Substitutions in an antibody Fv against a YozE SAM-like protein

The target was a bacterial YozE SAM-like domain-containing protein, and the sequence used may represent just one domain of it. The binding site was largely helical, with tyrosines and histidines set among lysines and glutamates, so it offered both rings to pack against and charges to pair with.

Target sequence: MERDNLMHGARTALNTIPELREWAENYLKEKTRRENPAMSEEEFEQYWKYHKPEIIHSGAAEAVAAYRKRWQE

Starting antibody Fv, heavy and light variable domains: VH: EVQLVESGGGLVKPGGSLRLSCAASGFTFKYFSMHWVRQTPEKRLEWVATIASFSDKTYFPDSVKGRFTISRDNAKNSLYLQMNSLRAEDTAVYYCAREYKDSNGHLIYGMAVWGQGTTVTVSS VL: DIVMTQTPLSLSVTPGQPASISCKSSQRLVDSDGDTNLNWYLQKPGQSPQLLIYYVSKRFSGVPDRFSGSGSGTDFTLKISRVEAEDVGVYYCMQRTQSPRTFGGGTKVEIK

Here is the predicted structure of the unmutated complex.
Amino acid sequence: MERDNLMHGARTALNTIPELREWAENYLKEKTRRENPAMSEEEFEQYWKYHKPEIIHSGAAEAVAAYRKRWQE
Amino acid sequence: EVQLVESGGGLVKPGGSLRLSCAASGFTFKYFSMHWVRQTPEKRLEWVATIASFSDKTYFPDSVKGRFTISRDNAKNSLYLQMNSLRAEDTAVYYCAREYKDSNGHLIYGMAVWGQGTTVTVSS
Amino acid sequence: DIVMTQTPLSLSVTPGQPASISCKSSQRLVDSDGDTNLNWYLQKPGQSPQLLIYYVSKRFSGVPDRFSGSGSGTDFTLKISRVEAEDVGVYYCMQRTQSPRTFGGGTKVEIK
Repeated sequence: MERDNLMHGARTALNTIPELREWAENYLKEKTRRENPAMSEEEFEQYWKYHKPEIIHSGAAEAVAAYRKRWQE
Repeated sequence: EVQLVESGGGLVKPGGSLRLSCAASGFTFKYFSMHWVRQTPEKRLEWVATIASFSDKTYFPDSVKGRFTISRDNAKNSLYLQMNSLRAEDTAVYYCAREYKDSNGHLIYGMAVWGQGTTVTVSS
Repeated sequence: DIVMTQTPLSLSVTPGQPASISCKSSQRLVDSDGDTNLNWYLQKPGQSPQLLIYYVSKRFSGVPDRFSGSGSGTDFTLKISRVEAEDVGVYYCMQRTQSPRTFGGGTKVEIK
């Protein structure tokens, strides 16, 4: 319940705050690159472009939390 | 010829489980992301699950997350959907689907190849 | 989730006449790369869905040129310039610009 509310809030923030969205996309893209070290650059760019909607959707709360932590320090 | 053939559908009581299979042929299975899409009795189409090609990462809508899992066996050219804690609203025809690549190998971002479907009925 | 609303719900067309199907999204369908991943599918009676149009207006391989897609933002249209008997079935739009990918409710096309 509380996690679902935080995810919904994070997704809303990403969809309404352009600076936050850009930062979050870069954060999640970099994380995704690290998780897929065997992909060539061309393969990774196609993978990212194809899966970006799902990656952003499922990773929104993590990305927002990482953004807040970075700027709180 | 590219083919996808689903199986494993049936009648199950609420709270039960079923495992669906999709046998693929006519293409190099491991290179393609694969999907499950369901069609309700009201003829609505709903995306249910995706498994990525290279990473095997999985994606689900919130409606099935935590209840359904998707997996693949590239050696057997097979895709699976494990459905747990089934509800009446999960009643549907379940299709497996493959992404499309053009003749140059570029992704066109469409579910262009679909199987014939397998029927799941969740009823008391 | 993005709601896709199709109109009309059903359509009876005299053979050889045009048909037009509307799909409206609850949010703009433009991703951060400027792309709109909006597809159209046809499900003929007794068959599984088949892809007709991707990226709003691009015809899938083998799809006759009497099918055309257009639109931007929240408003999208599929047109059939001259309906034929084999065009009977239920048409669905689908957006994949944001997850979860979502389908419209369908538009049934019949010959009268």

Nothing here was measured, as every structure and outcome is a computed prediction. Antibody residues carry the prefix H: for the heavy chain or L: for the light chain, and target residues have no prefix. Numbering runs sequentially along each chain and follows no antibody scheme. Each round was built on, and compared with, the best design up to that point, called the working design.

Round 1. With H:Y59L in CDR-H2, predicted binding was reduced. The tyrosine had rested against H51, E54 and I55, whereas the leucine variant could not be placed reliably on the target. Leucine is hydrophobic but lacks the reach, flat face and hydroxyl of tyrosine, any of which may have mattered on this partly polar patch. The starting sequence remained the working design.

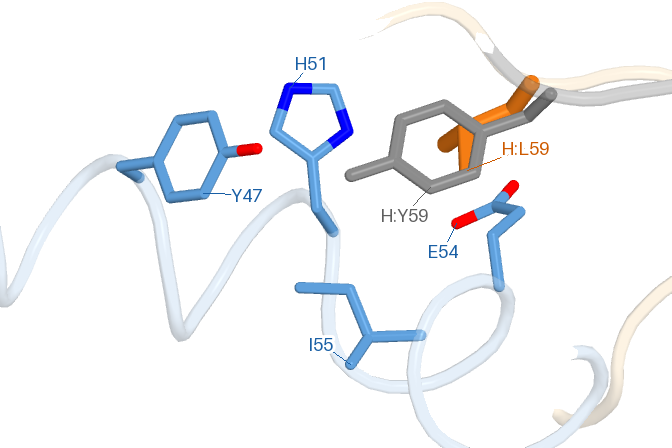
H:Y59L is shown with the old side chain in gray, the new one in orange, and target residues Y47, H51, E54 and I55 in blue. In every panel, a dashed line is a polar contact in that particular model; only those that persist from model to model count as bonds in the text.

Round 2. L:D33N in CDR-L1 decreased predicted affinity. The aspartate had formed salt bridges with K49 and K52, and the variant's position was too uncertain for new contacts to be read. Since asparagine has nearly the same shape but no charge, the likeliest cause was lost attraction to these lysines. The aspartate was kept.

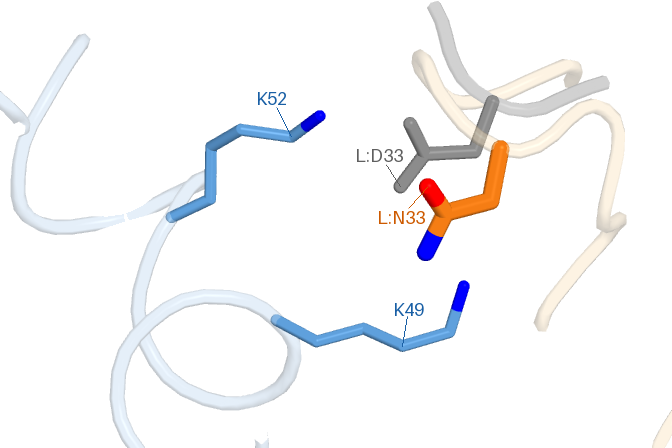
L:D33N is shown beside K49 and K52, with the variant superimposed on the earlier design's pose.

Round 3. L:N37W, also in CDR-L1, made the modelled interaction stronger. The asparagine had no consistent contact with the target, but the larger tryptophan reached K49 and lay against it. Lysine has a long hydrocarbon stem beneath its charged tip, and a broad indole ring suits such a surface, which plausibly explained the gain. L:N37W entered the working design.

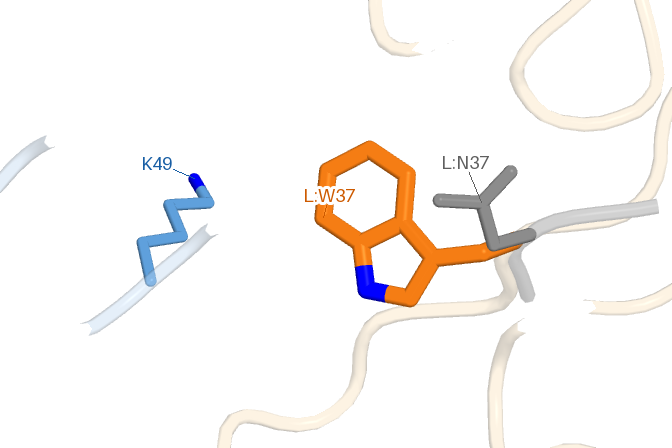
L:N37W is shown next to target residue K49.

Round 4. After L:T97F in CDR-L3, predicted binding was essentially unchanged. Both side chains only grazed P53, so the added ring found little to cover. Elsewhere, H:W47 met E54 and L:R96 gained a hydrogen bond to the K49 backbone, while the links from H:E99 to Y50, L:S32 to E25 and L:D33 to K52 were lost. The substitution was not carried forward.

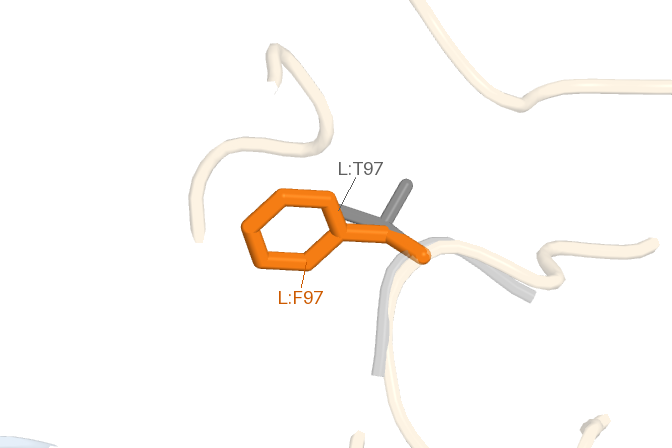
L:T97F is shown with no target residue near enough to draw.

Round 5. L:P100Q in CDR-L3 was predicted to destabilize the complex. Proline and glutamine alike made only glancing contact with H57. However, the neighbouring L:S99 lost its backbone hydrogen bond to H57, and heavy-chain contacts with I55 and R11 disappeared, despite new light-chain packing against Y50 and P53. Proline restricts the backbone, so it may have served to hold the loop in shape. It stayed.

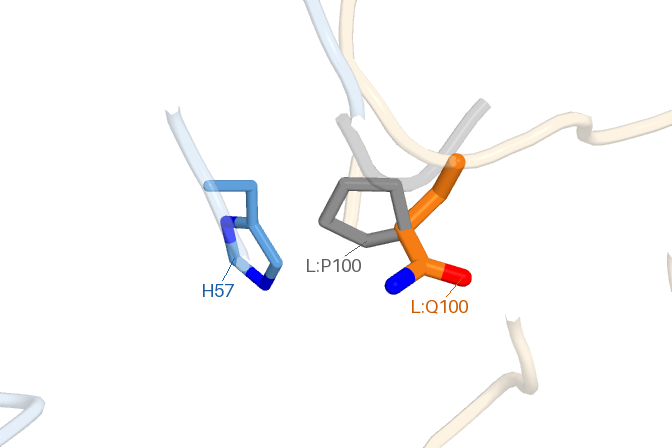
L:P100Q is shown with target residue H57.

Round 6. The combination L:S32I/L:R96K/L:T97S left predicted affinity about the same. In CDR-L1, L:I32 exchanged the serine's hydrogen bonds to E25 and K52 for packing against E22. In CDR-L3, L:K96 still lay against Y50 and bonded to its backbone, but lacked the arginine's salt bridge to E54. L:S97 merely brushed P53, as threonine had. The individual effects may have been small or may have cancelled, and none of these substitutions was kept.

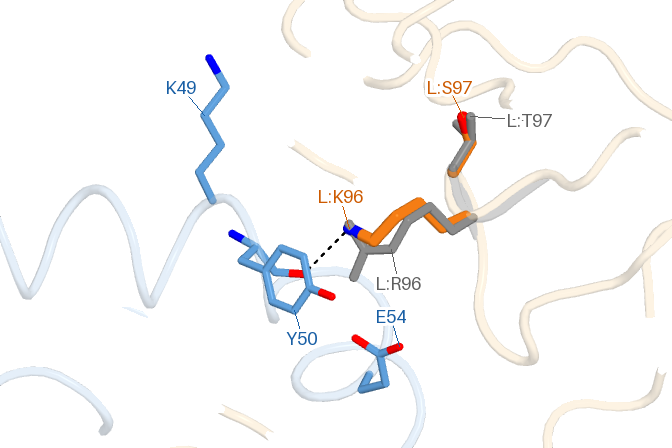
L:R96K/L:T97S is shown with K49, Y50 and E54.

Round 7. Predicted binding was improved by H:G110A in CDR-H3. Glycine had made no lasting contact, and alanine only just reached Y50. Nearby, H:L107 gained a backbone hydrogen bond to Q46 and H:Y109 settled against the same residue. H:W47 also met E54, although the H:E99 hydrogen bond to Y50 and the L:R96 salt bridge to E54 were lost. Alanine is less flexible than glycine and may have steadied a useful loop shape. It joined L:N37W in the working design.

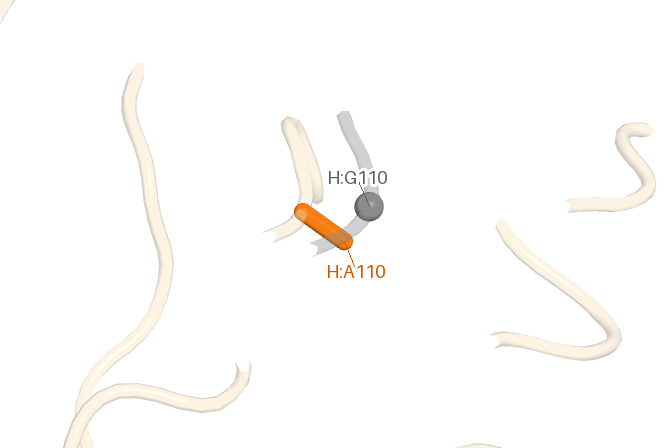
H:G110A is shown without target residues, as none lay close enough.

Round 8. With H:S55G in CDR-H2, the modelled interaction became much weaker. Serine had hydrogen-bonded to Y47 and packed against it, while glycine held no steady contact. More distant contacts with Q46, K52 and the K49 backbone also vanished. Removing the hydroxyl and loosening the backbone could both have contributed, and the serine was retained.

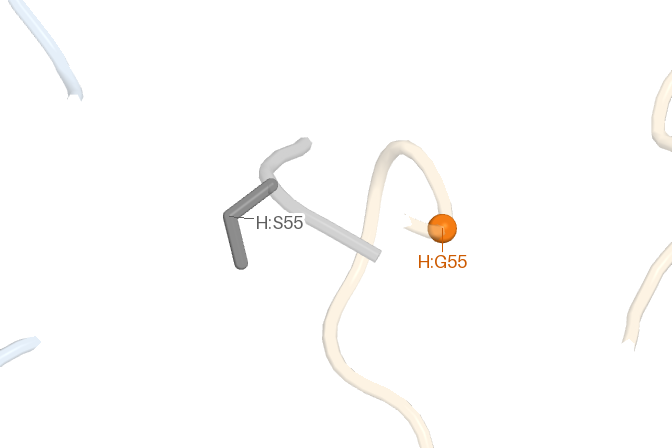
H:S55G is shown with the old binder superimposed on the new pose and no target residue close enough to draw.

Round 9. H:E99L/L:R96Q/L:T97I increased predicted affinity. In CDR-H3, leucine packed against Y50 as glutamate had. L:Q96 gave up the arginine's hydrogen bonds to the K49 and Y50 backbones and only skimmed Y50 and P53, while L:I97 stayed at the fringe of P53. New hydrogen bonds joined L:Y55 to K49, L:S99 to E54 and L:R101 to the Y50 backbone, as some heavy-chain contacts with Q46, Y50 and I55 fell away. Burying less charge around Y50 may have helped, but no single substitution could be credited. All three passed into the working design.

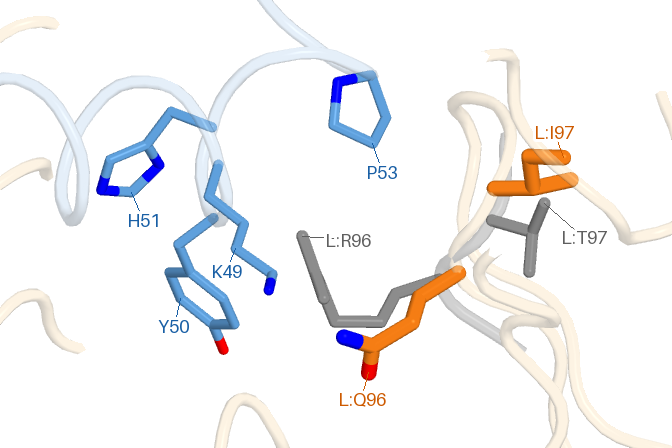
L:R96Q/L:T97I is shown with K49, Y50, H51 and P53.

Round 10. H:H35W/H:Y109G/L:I97H greatly reduced predicted binding. In CDR-H1, tryptophan preserved the histidine's hydrogen bond and packing with Y50, and L:H97 remained marginal to P53. H:Y109 had covered Q46, K49 and Y50, whereas glycine scarcely reached Y50. The contacts of H:L107 with Q46 and L:Y55 with K49 also went, though L:S32 bonded to K52. Loss of the tyrosine ring was a plausible cause, but it was not tested alone. The set was discarded.

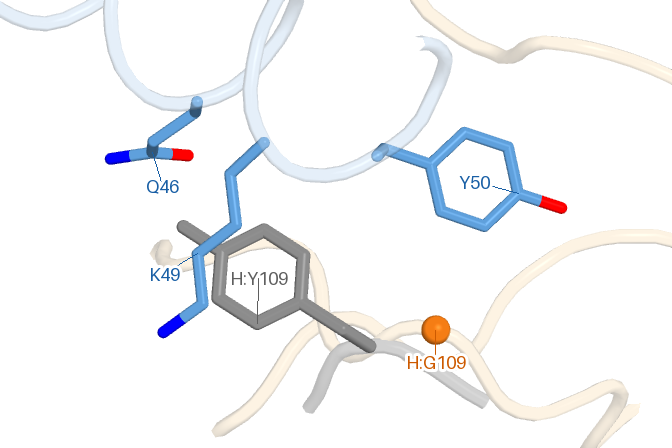
H:Y109G is shown with Q46, K49 and Y50.

Round 11. Predicted affinity decreased sharply with H:K57F in CDR-H2. Lysine had formed a salt bridge with E35. Phenylalanine lay against E54 and I55 instead, and H:Y59 picked up contacts with H57. The extra packing apparently could not replace the charge pair, so the working design kept its lysine.

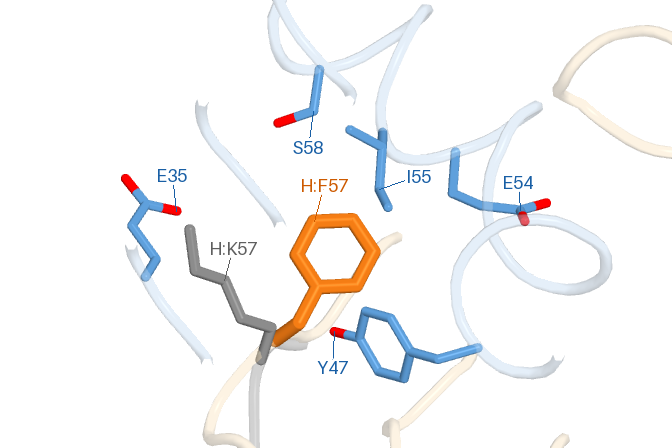
H:K57F is shown with E35, Y47, E54, I55 and S58.

Round 12. H:L99P in CDR-H3 was predicted neither to stabilize nor to destabilize the complex appreciably. Proline took over the leucine's packing against Y50, and H:S33 also came to rest on that tyrosine. The position seemed to accept nonpolar side chains of quite different shapes. Leucine remained in place.

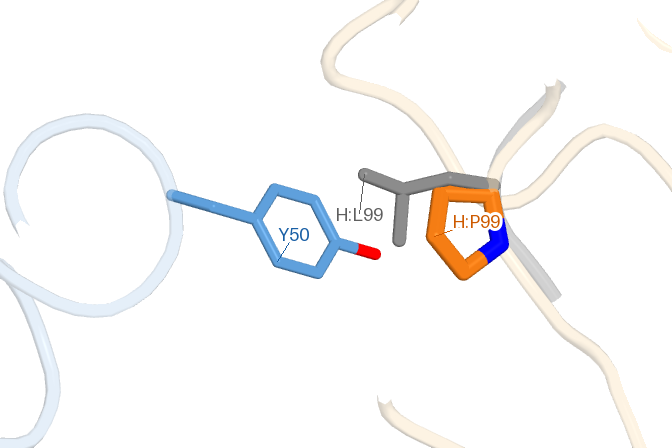
H:L99P is shown beside target residue Y50.

Round 13. With L:Q98D in CDR-L3, the modelled interaction was about as strong as before. Glutamine had lightly touched N15 and P53, and aspartate brushed only P53. Meanwhile, K49 gained salt bridges to L:D31 and L:D33 but lost its hydrogen bond to L:Y55, possibly an even exchange. The working design did not change.

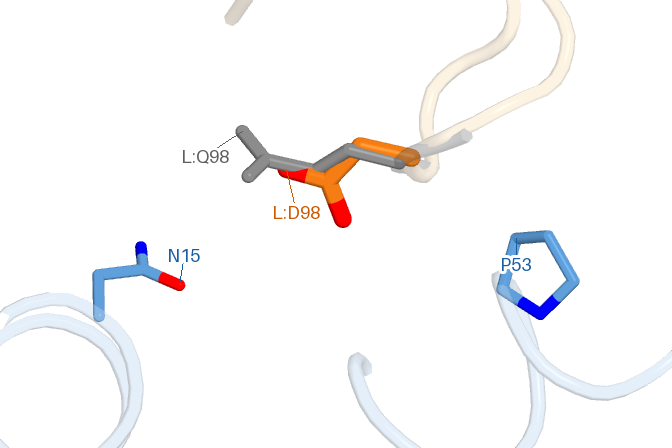
L:Q98D is shown with N15 and P53.

Round 14. L:S32A in CDR-L1 left predicted binding practically unchanged. By this stage the serine was only loosely in touch with E25 and K52, and alanine had no regular partner on the target. The hydroxyl therefore appeared dispensable here, but its removal brought no advantage and was not adopted.

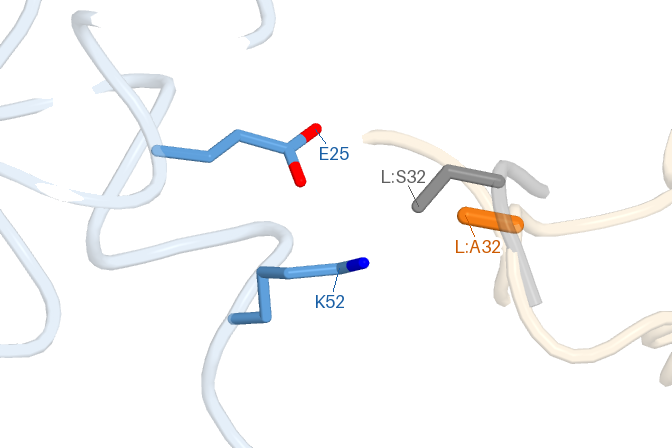
L:S32A is shown with E25 and K52.

Round 15. H:Y59N in CDR-H2 made the modelled interaction weaker. Asparagine still packed against E54, as tyrosine had, so the local contacts did not explain the result, though L:Y55 lost its hydrogen bond to K49 elsewhere. Together with round 1, this suggested that a smaller side chain, whether polar or nonpolar, was a poor stand-in for the ring. Tyrosine was kept.

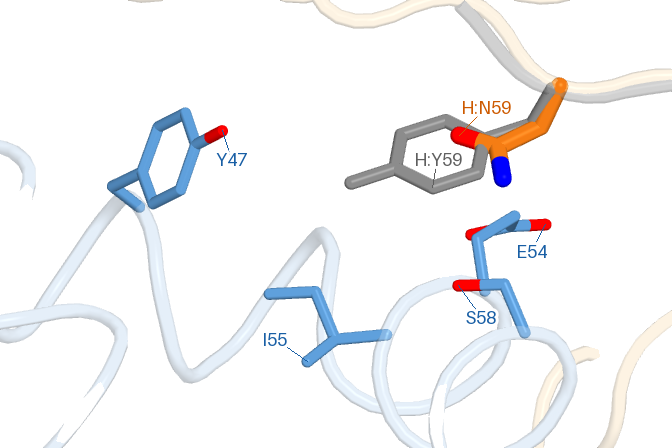
H:Y59N is shown with Y47, E54, I55 and S58.

The best design overall was the working design from round 9, carrying H:E99L/H:G110A/L:N37W/L:R96Q/L:T97I. Its predicted binding was greatly improved over the start, and its interface was modelled with confidence.

Final sequence: VH: EVQLVESGGGLVKPGGSLRLSCAASGFTFKYFSMHWVRQTPEKRLEWVATIASFSDKTYFPDSVKGRFTISRDNAKNSLYLQMNSLRAEDTAVYYCARLYKDSNGHLIYAMAVWGQGTTVTVSS VL: DIVMTQTPLSLSVTPGQPASISCKSSQRLVDSDGDTWLNWYLQKPGQSPQLLIYYVSKRFSGVPDRFSGSGSGTDFTLKISRVEAEDVGVYYCMQQIQSPRTFGGGTKVEIK

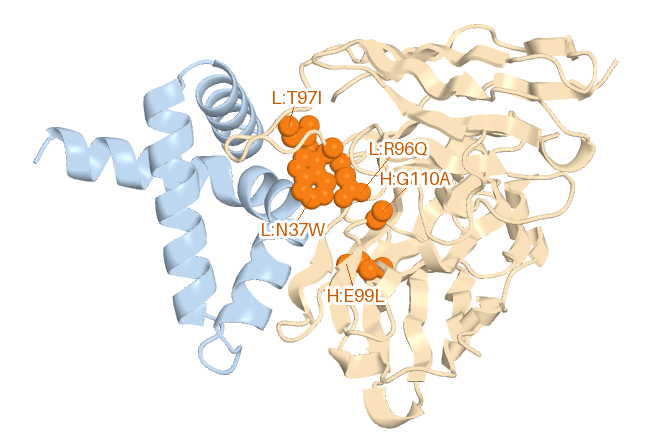
The whole final complex is shown with the target in pale blue, the binder in pale orange, and the side chains that differ from the start as orange spheres.

The predictions favored a binder that surrounded the helical stretch from Q46 to H57. At its centre, Y50 was met by H:H35, H:Y109, L:R101 and a nonpolar side chain at H:99, where leucine and proline served about equally. K49 suited an aromatic neighbour at L:37, alongside a salt bridge from L:D35 and a hydrogen bond from L:Y55, while L:S99 and L:R101 supplied polar partners for E54. Alanine was preferred to glycine at H:110, and uncharged residues at H:99 and L:96 were favored as part of a set with L:I97.

In CDR-H2, the predictions favored a small hydrogen-bonding side chain at H:55 for Y47, a positive charge at H:57 for E35, and tyrosine at H:59 beside E54. They argued against replacing these, removing the proline at L:100, or stripping H:Y109, although that last change was tested only in combination. Neutralizing L:D33 was also unfavorable in the starting design, even though its salt bridges were absent from the final model. L:32, L:97 and L:98, at the edge of the interface, each tolerated a single substitution but offered no predicted gain from it.